# Mutating a minibinder against a DUF3885 domain-containing protein

The binder covers a surface built mostly from loops and strands, where aromatic and aliphatic side chains lie among charged ones. This surface belongs to a DUF3885 domain-containing protein from Bacillales, and the sequence used may represent only one of its domains.

Target sequence: MKSPAAQRLSEVMKNFPGVRLLPGFHVHWRETVHVPLNEGLDPLGADGRLAPGYFEEVARRAFVLLSRQTDADDELILVMNGYPARPGVIGKYLKHPKLKYRMDSGREIWHDGEERIPVCRLILPCRKGDVRWRPLLCAISGRDFAGQPRLRHAGSLYPPDVFVVNETKRSIFHMYDDRGVDLFKQSTE

Starting binder, 67 residues: MSLREKAEKVRKKLRKLGINASLKVGEDMIIVLDDDNNVLATIRPREGEPLIFFLFLRGELRRIVVE

The two are predicted to dock like this:
């Protein structure tokens, strides 16, 4: 039996036929809009070190985009996938510790070529005001940089993914790394 | 170009630069590993984008441009 949050996610995902919240999301549905986040920026700074403020600026741009897509009263489902381990860090990005008791988990198999990778999916129904977005988006922006243990589970080869599913507006916001966001909007007009 | 073909280009580039690393190649990403199996980088190629990734080597961030 699926948890209540997993049932809600399954129901809203019926509005996105063929879309699965897994790596490669954008290649399976051609109505995804790609928005670059790092134009004009360079993570390589002076002296060969990470440019100060790079991830923060990427996160700021991502937050502007998210805020344009999201009203305060929108019903959201925050989804975080771990491969295979449960993503352990989401609580850092919740404004109230009690929100983690609203989390449910689900399981899925991701087929990475012939390899079968179990997915531990954290599912949190929430509102825009429940999440520390700038820190979370900043952590996502650094996920592909080794030595930046932001969202990466220690010892995991696969970095986690984060999806923001908007039940109210029928949209999906997926910042995949510092390069950009894939937006999916239901377009039935 | 397939992900495995891109991985071969990455492998050749790392060798040319004298960077000792191995690769794990999936369907959607290439994982760059050191001799101890620590992840040095994760590469997620996208159509129409150049193949560029970043490594930390001895505390310095290095841009690797494959194409």
């Amino acid at each position: 039996m699926k948890s209540p949050a997993a049932q809600r996610l399954s129901e809203v995902m019926k509005n996105f036929p063929g879309v699965r919240l897994l790596p490669g999301f954008h290649v399976h549905w051609r109505e995804t809009v790609h928005v670059p986040l790092n134009e004009g920026l360079d993570p390589l700074g002076a002296d060969g070190r990470l440019a100060p403020g790079y991830f923060e600026e990427v996160a700021r741009r991502a937050f502007v985009l998210l805020s344009r897509q999201t009203d305060a009263d929108d019903e959201l489902i925050l989804v975080m996938n771990g491969y295979p381990a449960r993503p352990g860090v989401i609580g850092k990005y919740l404004k109230h510790p009690k929100l983690k008791y609203r989390m449910d988990s689900g399981r899925e198999i991701w087929h990475d070529g012939e390899e079968r990778i179990p997915v531990c999916r954290l599912i949190l129904p929430c509102r825009k005001g429940d999440v520390r977005w700038r820190p979370l988006l900043c952590a996502i922006s650094g996920r592909d940089f080794a030595g930046q243990p932001r969202l990466r589970h220690a010892g995991s080869l696969y970095p986690p993914d984060v999806f923001v599913v908007n039940e109210t507006k029928r949209s999906i916001f997926h910042m995949y790394d510092d390069r950009g966001v894939d937006l999916f909007k239901q377009s039935t007009e | 170009m397939s992900l495995r073909e891109k991985a071969e280009k990455v492998r050749k580039k790392l060798r040319k630069l004298g960077i000792n690393a191995s690769l794990k190649v999936g369907e959607d990403m290439i994982i760059v590993l050191d001799d101890d199996n620590n992840v040095l980088a994760t590469i997620r190629p996208r159509e129409g984008e150049p193949l560029i990734f970043f490594l930390f080597l001895r505390g310095e961030l290095r841009r690797i441009v494959v194409e």

All structures here are computed, so every effect on binding is a prediction rather than a measurement. Each step mutates the running best, initially the starting binder, and is compared with it. Mutations are always in the binder, and target residues are identified as such.

## Step 1: D28H

At first pass, D28H seems to help predicted binding greatly. The loop residue D28 sits near the like charge of target D112, whereas histidine packs against target P23 and G24. Relief of that repulsion, together with the new packing, plausibly explains the gain. D28H is carried forward.

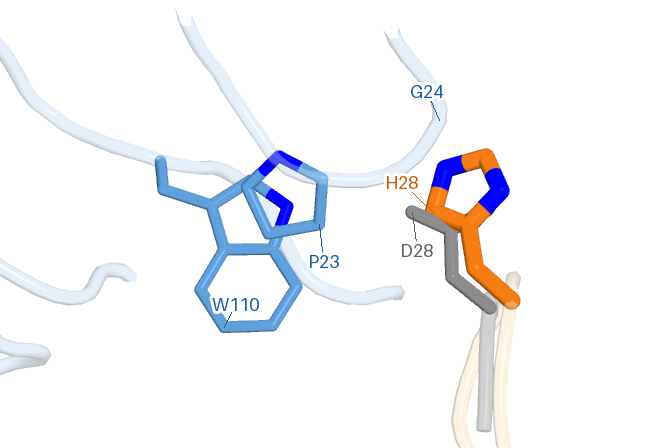
D28H beside target P23, G24 and W110, with the old side chain gray, the new one orange and target residues blue. Here and below, any dashes link polar atoms that lie close in one sampled model; the discussion ignores those that don't recur across predictions.

## Step 2: K24F and R44E

In the calculations, K24F with R44E is predicted to weaken binding severely. K24, on the first strand, forms a salt bridge with target E115 and rests against target L157. The loop residue R44 pairs with target D144, despite lying near target R143. Neither replacement can keep these salt bridges, but the variant has no reliable pose, and the two effects cannot be separated. Both mutations are dropped.

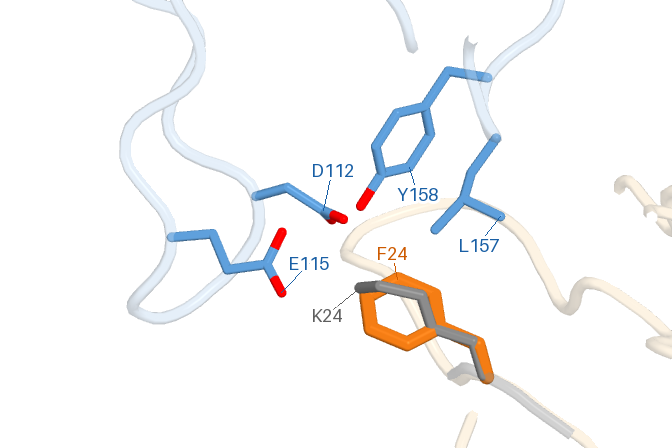
K24F near target E115 and L157, with the variant laid onto the earlier pose.

## Step 3: E27S, R46N and F54V

With E27S, R46N and F54V, the binder likely ranks far below the running best. All are loop positions: E27 contacts target D112 and G113, R46 reaches target H26, Y176, R179 and D182, and F54 lies against target P43 and F145. Shorter side chains may fall short of these partners, although no dependable complex emerges to show it. None is kept.

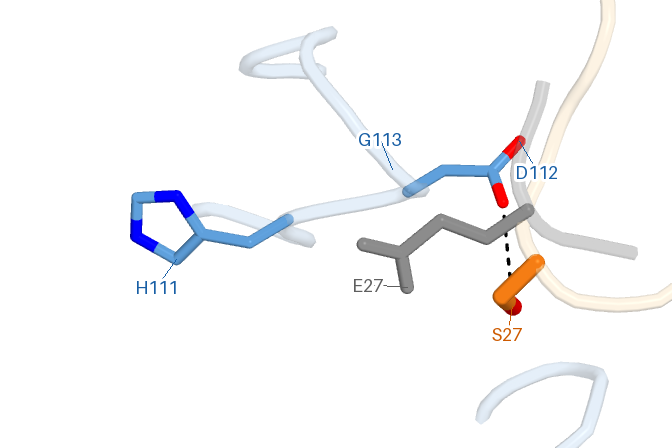
E27S beside target H111, D112 and G113.

## Step 4: R44Q

R44Q, placed in the running best, shifts predicted binding very unfavorably. Glutamine gives up the salt bridge to target D144 but hydrogen-bonds to target R143, D144, D177 and the Y176 backbone. The backbone bond to target R179 survives. The missing charge may matter in this background, though the contacts do not account for so large a loss. R44 stays.

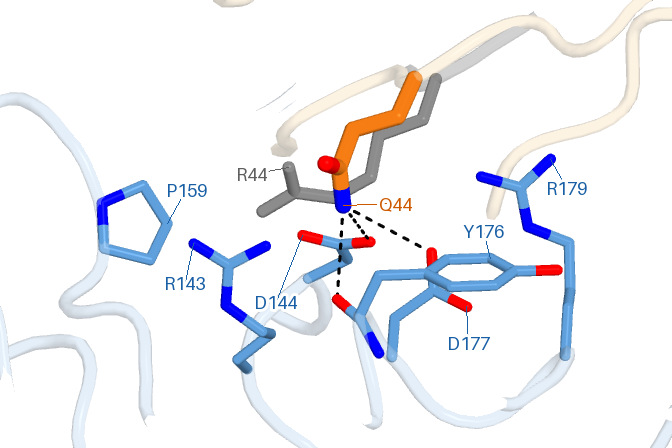
R44Q among target R143, D144, Y176, D177 and R179.

## Step 5: R44E, F54Y and R63E

The computed outcome for R44E, F54Y and R63E, relative to the running best, is a large loss. R63, in a loop, forms a salt bridge with target D42 and lies against target L44. Both charge reversals would put an acid beside a target aspartate, while tyrosine adds a hydroxyl to a nonpolar contact. Any of these could contribute, and the pose is too uncertain to say which. The set is discarded.

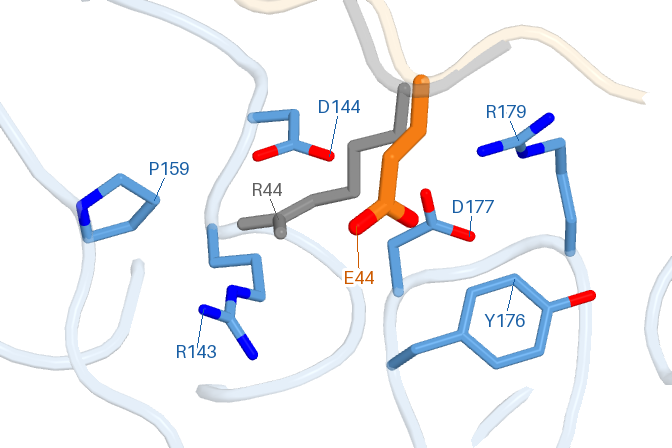
R44E near target R143, D144 and D177, with the variant laid onto the earlier pose.

## Step 6: E49L

Against the running best, the E49L variant loses on predicted affinity. The loop glutamate forms a salt bridge with target R179, while leucine only grazes that residue and target Y176. Binder F56 gains packing on target A146, apparently too little to replace the charge pair. E49 is retained.

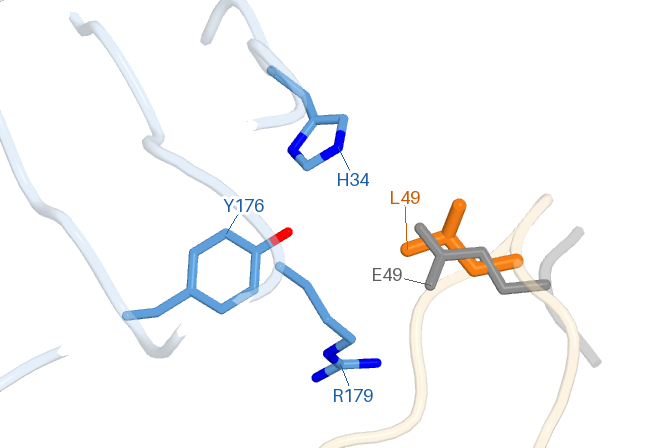
E49L beside target H34, Y176 and R179.

## Step 7: R46N, L61R and R63F

A first look at R46N, L61R and R63F suggests much weaker modelled binding. The loop residue L61 nestles among target L44, L50 and F145, an unpromising setting for a charge. The other mutations remove the arginines that pair with target D182 and D42. With no trustworthy pose, these remain possible causes only, and the running best stands.

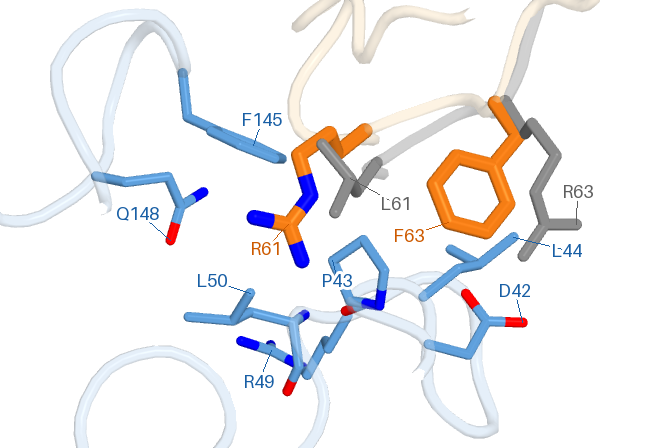
L61R and R63F near target D42, L44, L50 and F145, with the variant laid onto the earlier pose.

## Step 8: M29I, F54M and R63F

The combination of M29I, F54M and R63F is predicted to weaken binding sharply. M29, on the second strand, lies against target W110 and Y158, where a branched isoleucine may fit differently. The variant also gives up the ring at 54 and the charge at 63. It cannot be placed confidently on the target and is set aside.

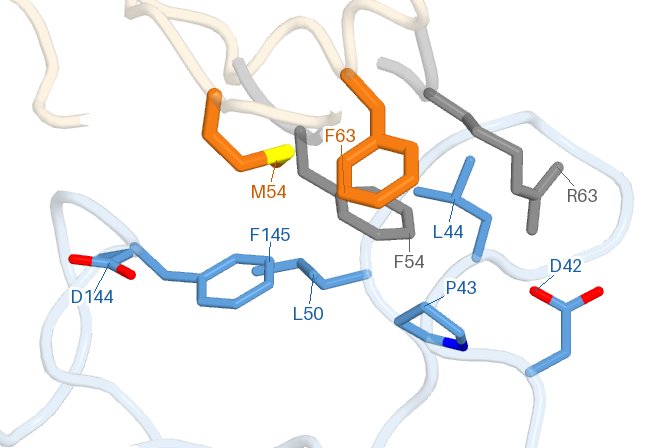
F54M and R63F near target D42, P43, L44 and F145.

## Step 9: K24H and E27I

With K24H and E27I, the binder likely ranks above the running best. Histidine trades the salt bridge with target E115 for a hydrogen bond and still touches target L157. Isoleucine loses the hydrogen bonds to target D112 and G113 but packs against target W110, D112, I117 and Y158. Elsewhere, binder M29, R44 and L61 gain packing on target P159, D177 and P43, respectively. Covering a largely hydrophobic patch may drive the gain, but neither mutation is isolated. Both are carried forward.

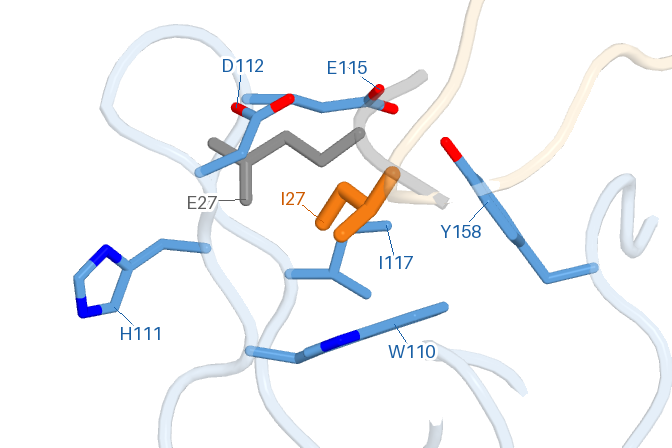
E27I near target W110, D112, I117 and Y158, with the old binder laid onto the new pose.

## Step 10: A41N and F54M

Introducing A41N and F54M moves predicted binding steeply downward. A41, on the third strand, makes only glancing contact with target D144. Asparagine might crowd that spot, and methionine lacks the flat face that F54 offers target P43 and F145. No reliable pose distinguishes these possibilities, and neither mutation is kept.

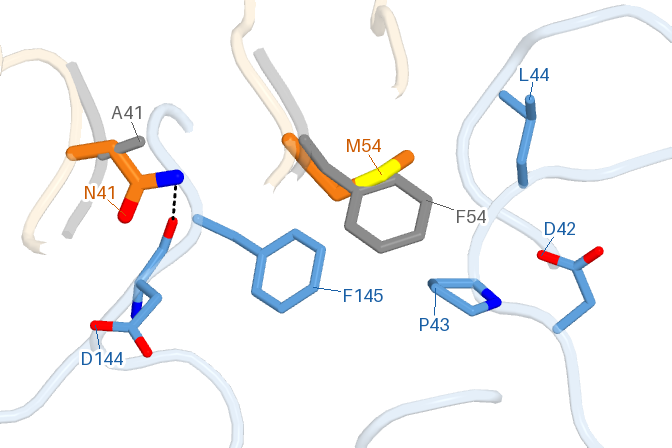
F54M and A41N near target P43, D144 and F145.

## Step 11: V25L, M29K and R44K

For V25L, M29K and R44K, the modelled outcome is a heavy loss against the running best. V25, on the first strand, scarcely meets target E115. Lysine preserves the charge at 44 but introduces one at 29, where methionine rests on target Y158 and P159. Burying that charge could be costly, though the binding mode is unresolved. All are dropped.

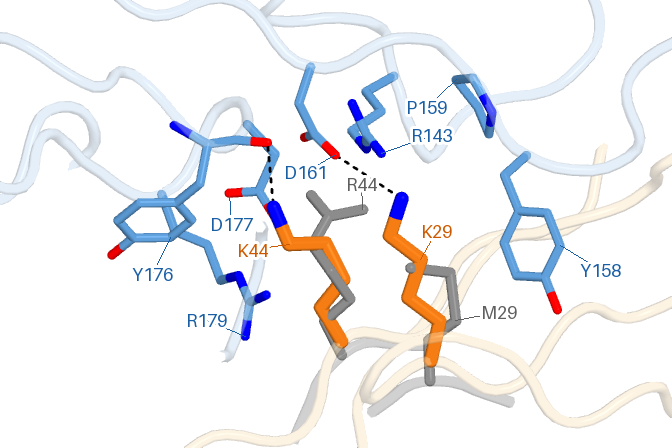
R44K and M29K near target R143, Y158, P159 and D177.

## Step 12: M29H

The M29H variant loses to the running best on predicted affinity, by a wide margin. Histidine keeps the contact with target Y158 but loses target P159, and binder R44 stops packing on target D177. New hydrogen bonds from binder H28 to the target P23 backbone and from binder T42 to target R152 do not compensate. The site appears to prefer a flexible, nonpolar side chain, and M29 stays.

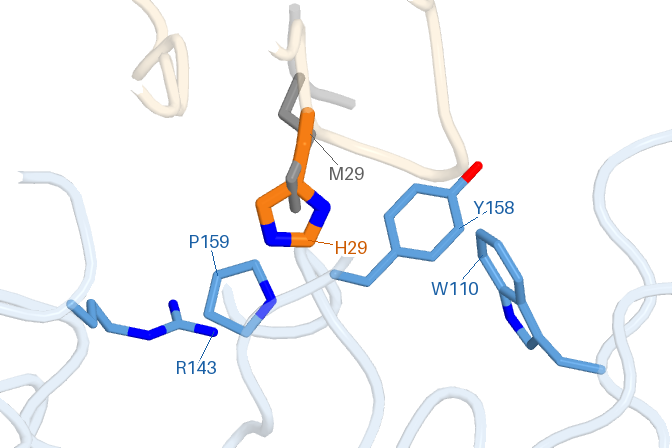
M29H beside target W110, Y158 and P159.

## Step 13: I27L

On a quick reading, I27L seems neutral for predicted binding. Leucine keeps target I117 and Y158, exchanging contacts with target W110 and D112 for one with target Y83. The patch seems to accept either aliphatic shape. The running best keeps I27.

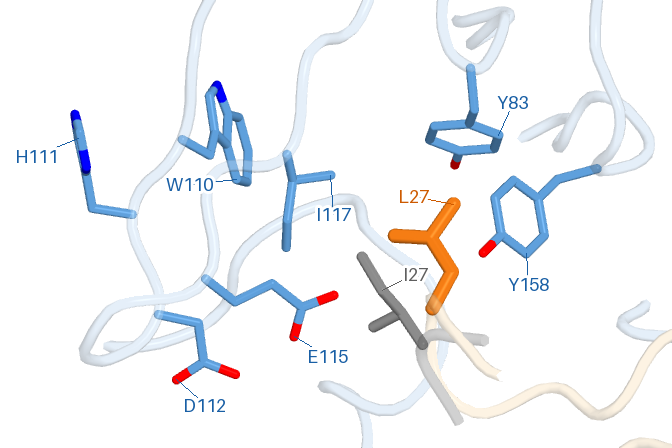
I27L among target Y83, W110, I117 and Y158.

## Step 14: L33V, E60K and L61F

L33V, E60K and L61F together are predicted to strengthen binding. Position 33, on the second strand, remains marginal to target L157, while K60 settles against target G48, which the loop glutamate only brushed. F61 keeps target L44, L50 and the backbone bond to G48, exchanging target P43 for F145 and A146. Binder H28 gains a hydrogen bond to the target P23 backbone, and binder T42 loses its backbone bond to target D144. The larger ring may fill its hydrophobic site better, but the credit cannot be divided. All three are carried forward.

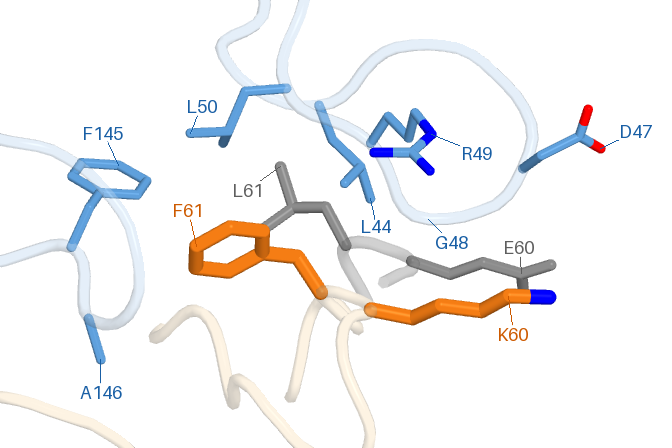
L61F and E60K near target L44, G48, L50, F145 and A146.

## Step 15: H24K, R44Q and L55P

With H24K, R44Q and L55P, the binder is expected to rank above the running best. The restored K24 only skims target L157 and Y158. Q44 loses salt bridges to target D144 and D161 but keeps hydrogen bonds to the target Y176 backbone and R179, and no longer sets a positive charge beside target R143. Binder T42 regains its backbone bond to target D144.

Position 55 has no stable target contact before or after, although proline might stiffen its loop. R44Q alone was strongly unfavorable in step 4, so its effect may depend on the background or be outweighed by its companions; the contacts do not decide this. All three are kept.

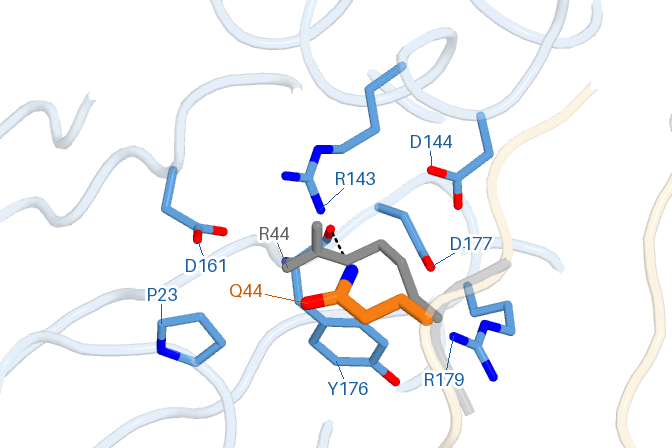
R44Q among target R143, D144, D161, Y176 and R179.

## What the target wants from a binder

The best design overall comes from step 15 and carries E27I, D28H, L33V, R44Q, L55P, E60K and L61F. It is predicted to bind far better than the starting binder, with a confidently modelled interface.

Final binder: MSLREKAEKVRKKLRKLGINASLKVGIHMIIVVDDDNNVLATIQPREGEPLIFFPFLRGKFRRIVVE

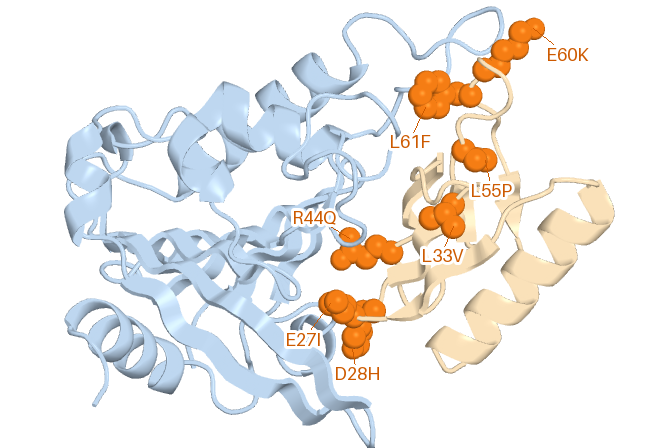
The final complex, with the target pale blue, the binder pale orange and side chains that differ from the start as orange spheres.

The predictions favor nonpolar coverage of two patches. Around target Y83, I117, Y158 and P159, the binder uses isoleucine or leucine at 27, methionine at 29 and isoleucine at 31. Around target P43, L44, L50 and F145, it uses phenylalanines at 54 and 61. Histidine at 28 is favored over an acid near target D112.

Polar contacts complete the interface: binder R46, E49 and R63 pair with target D182, R179 and D42, respectively, while binder T42 and Q44 make hydrogen bonds involving the backbone. Position 44 can hold arginine or glutamine, depending on context.

The clearest changes to avoid are histidine at 29 and leucine in place of E49. Every variant that replaces R46, F54 or R63, or puts an acid at 44, also fares much worse in the predictions, but those mutations always come in combination, so the case against each is less certain.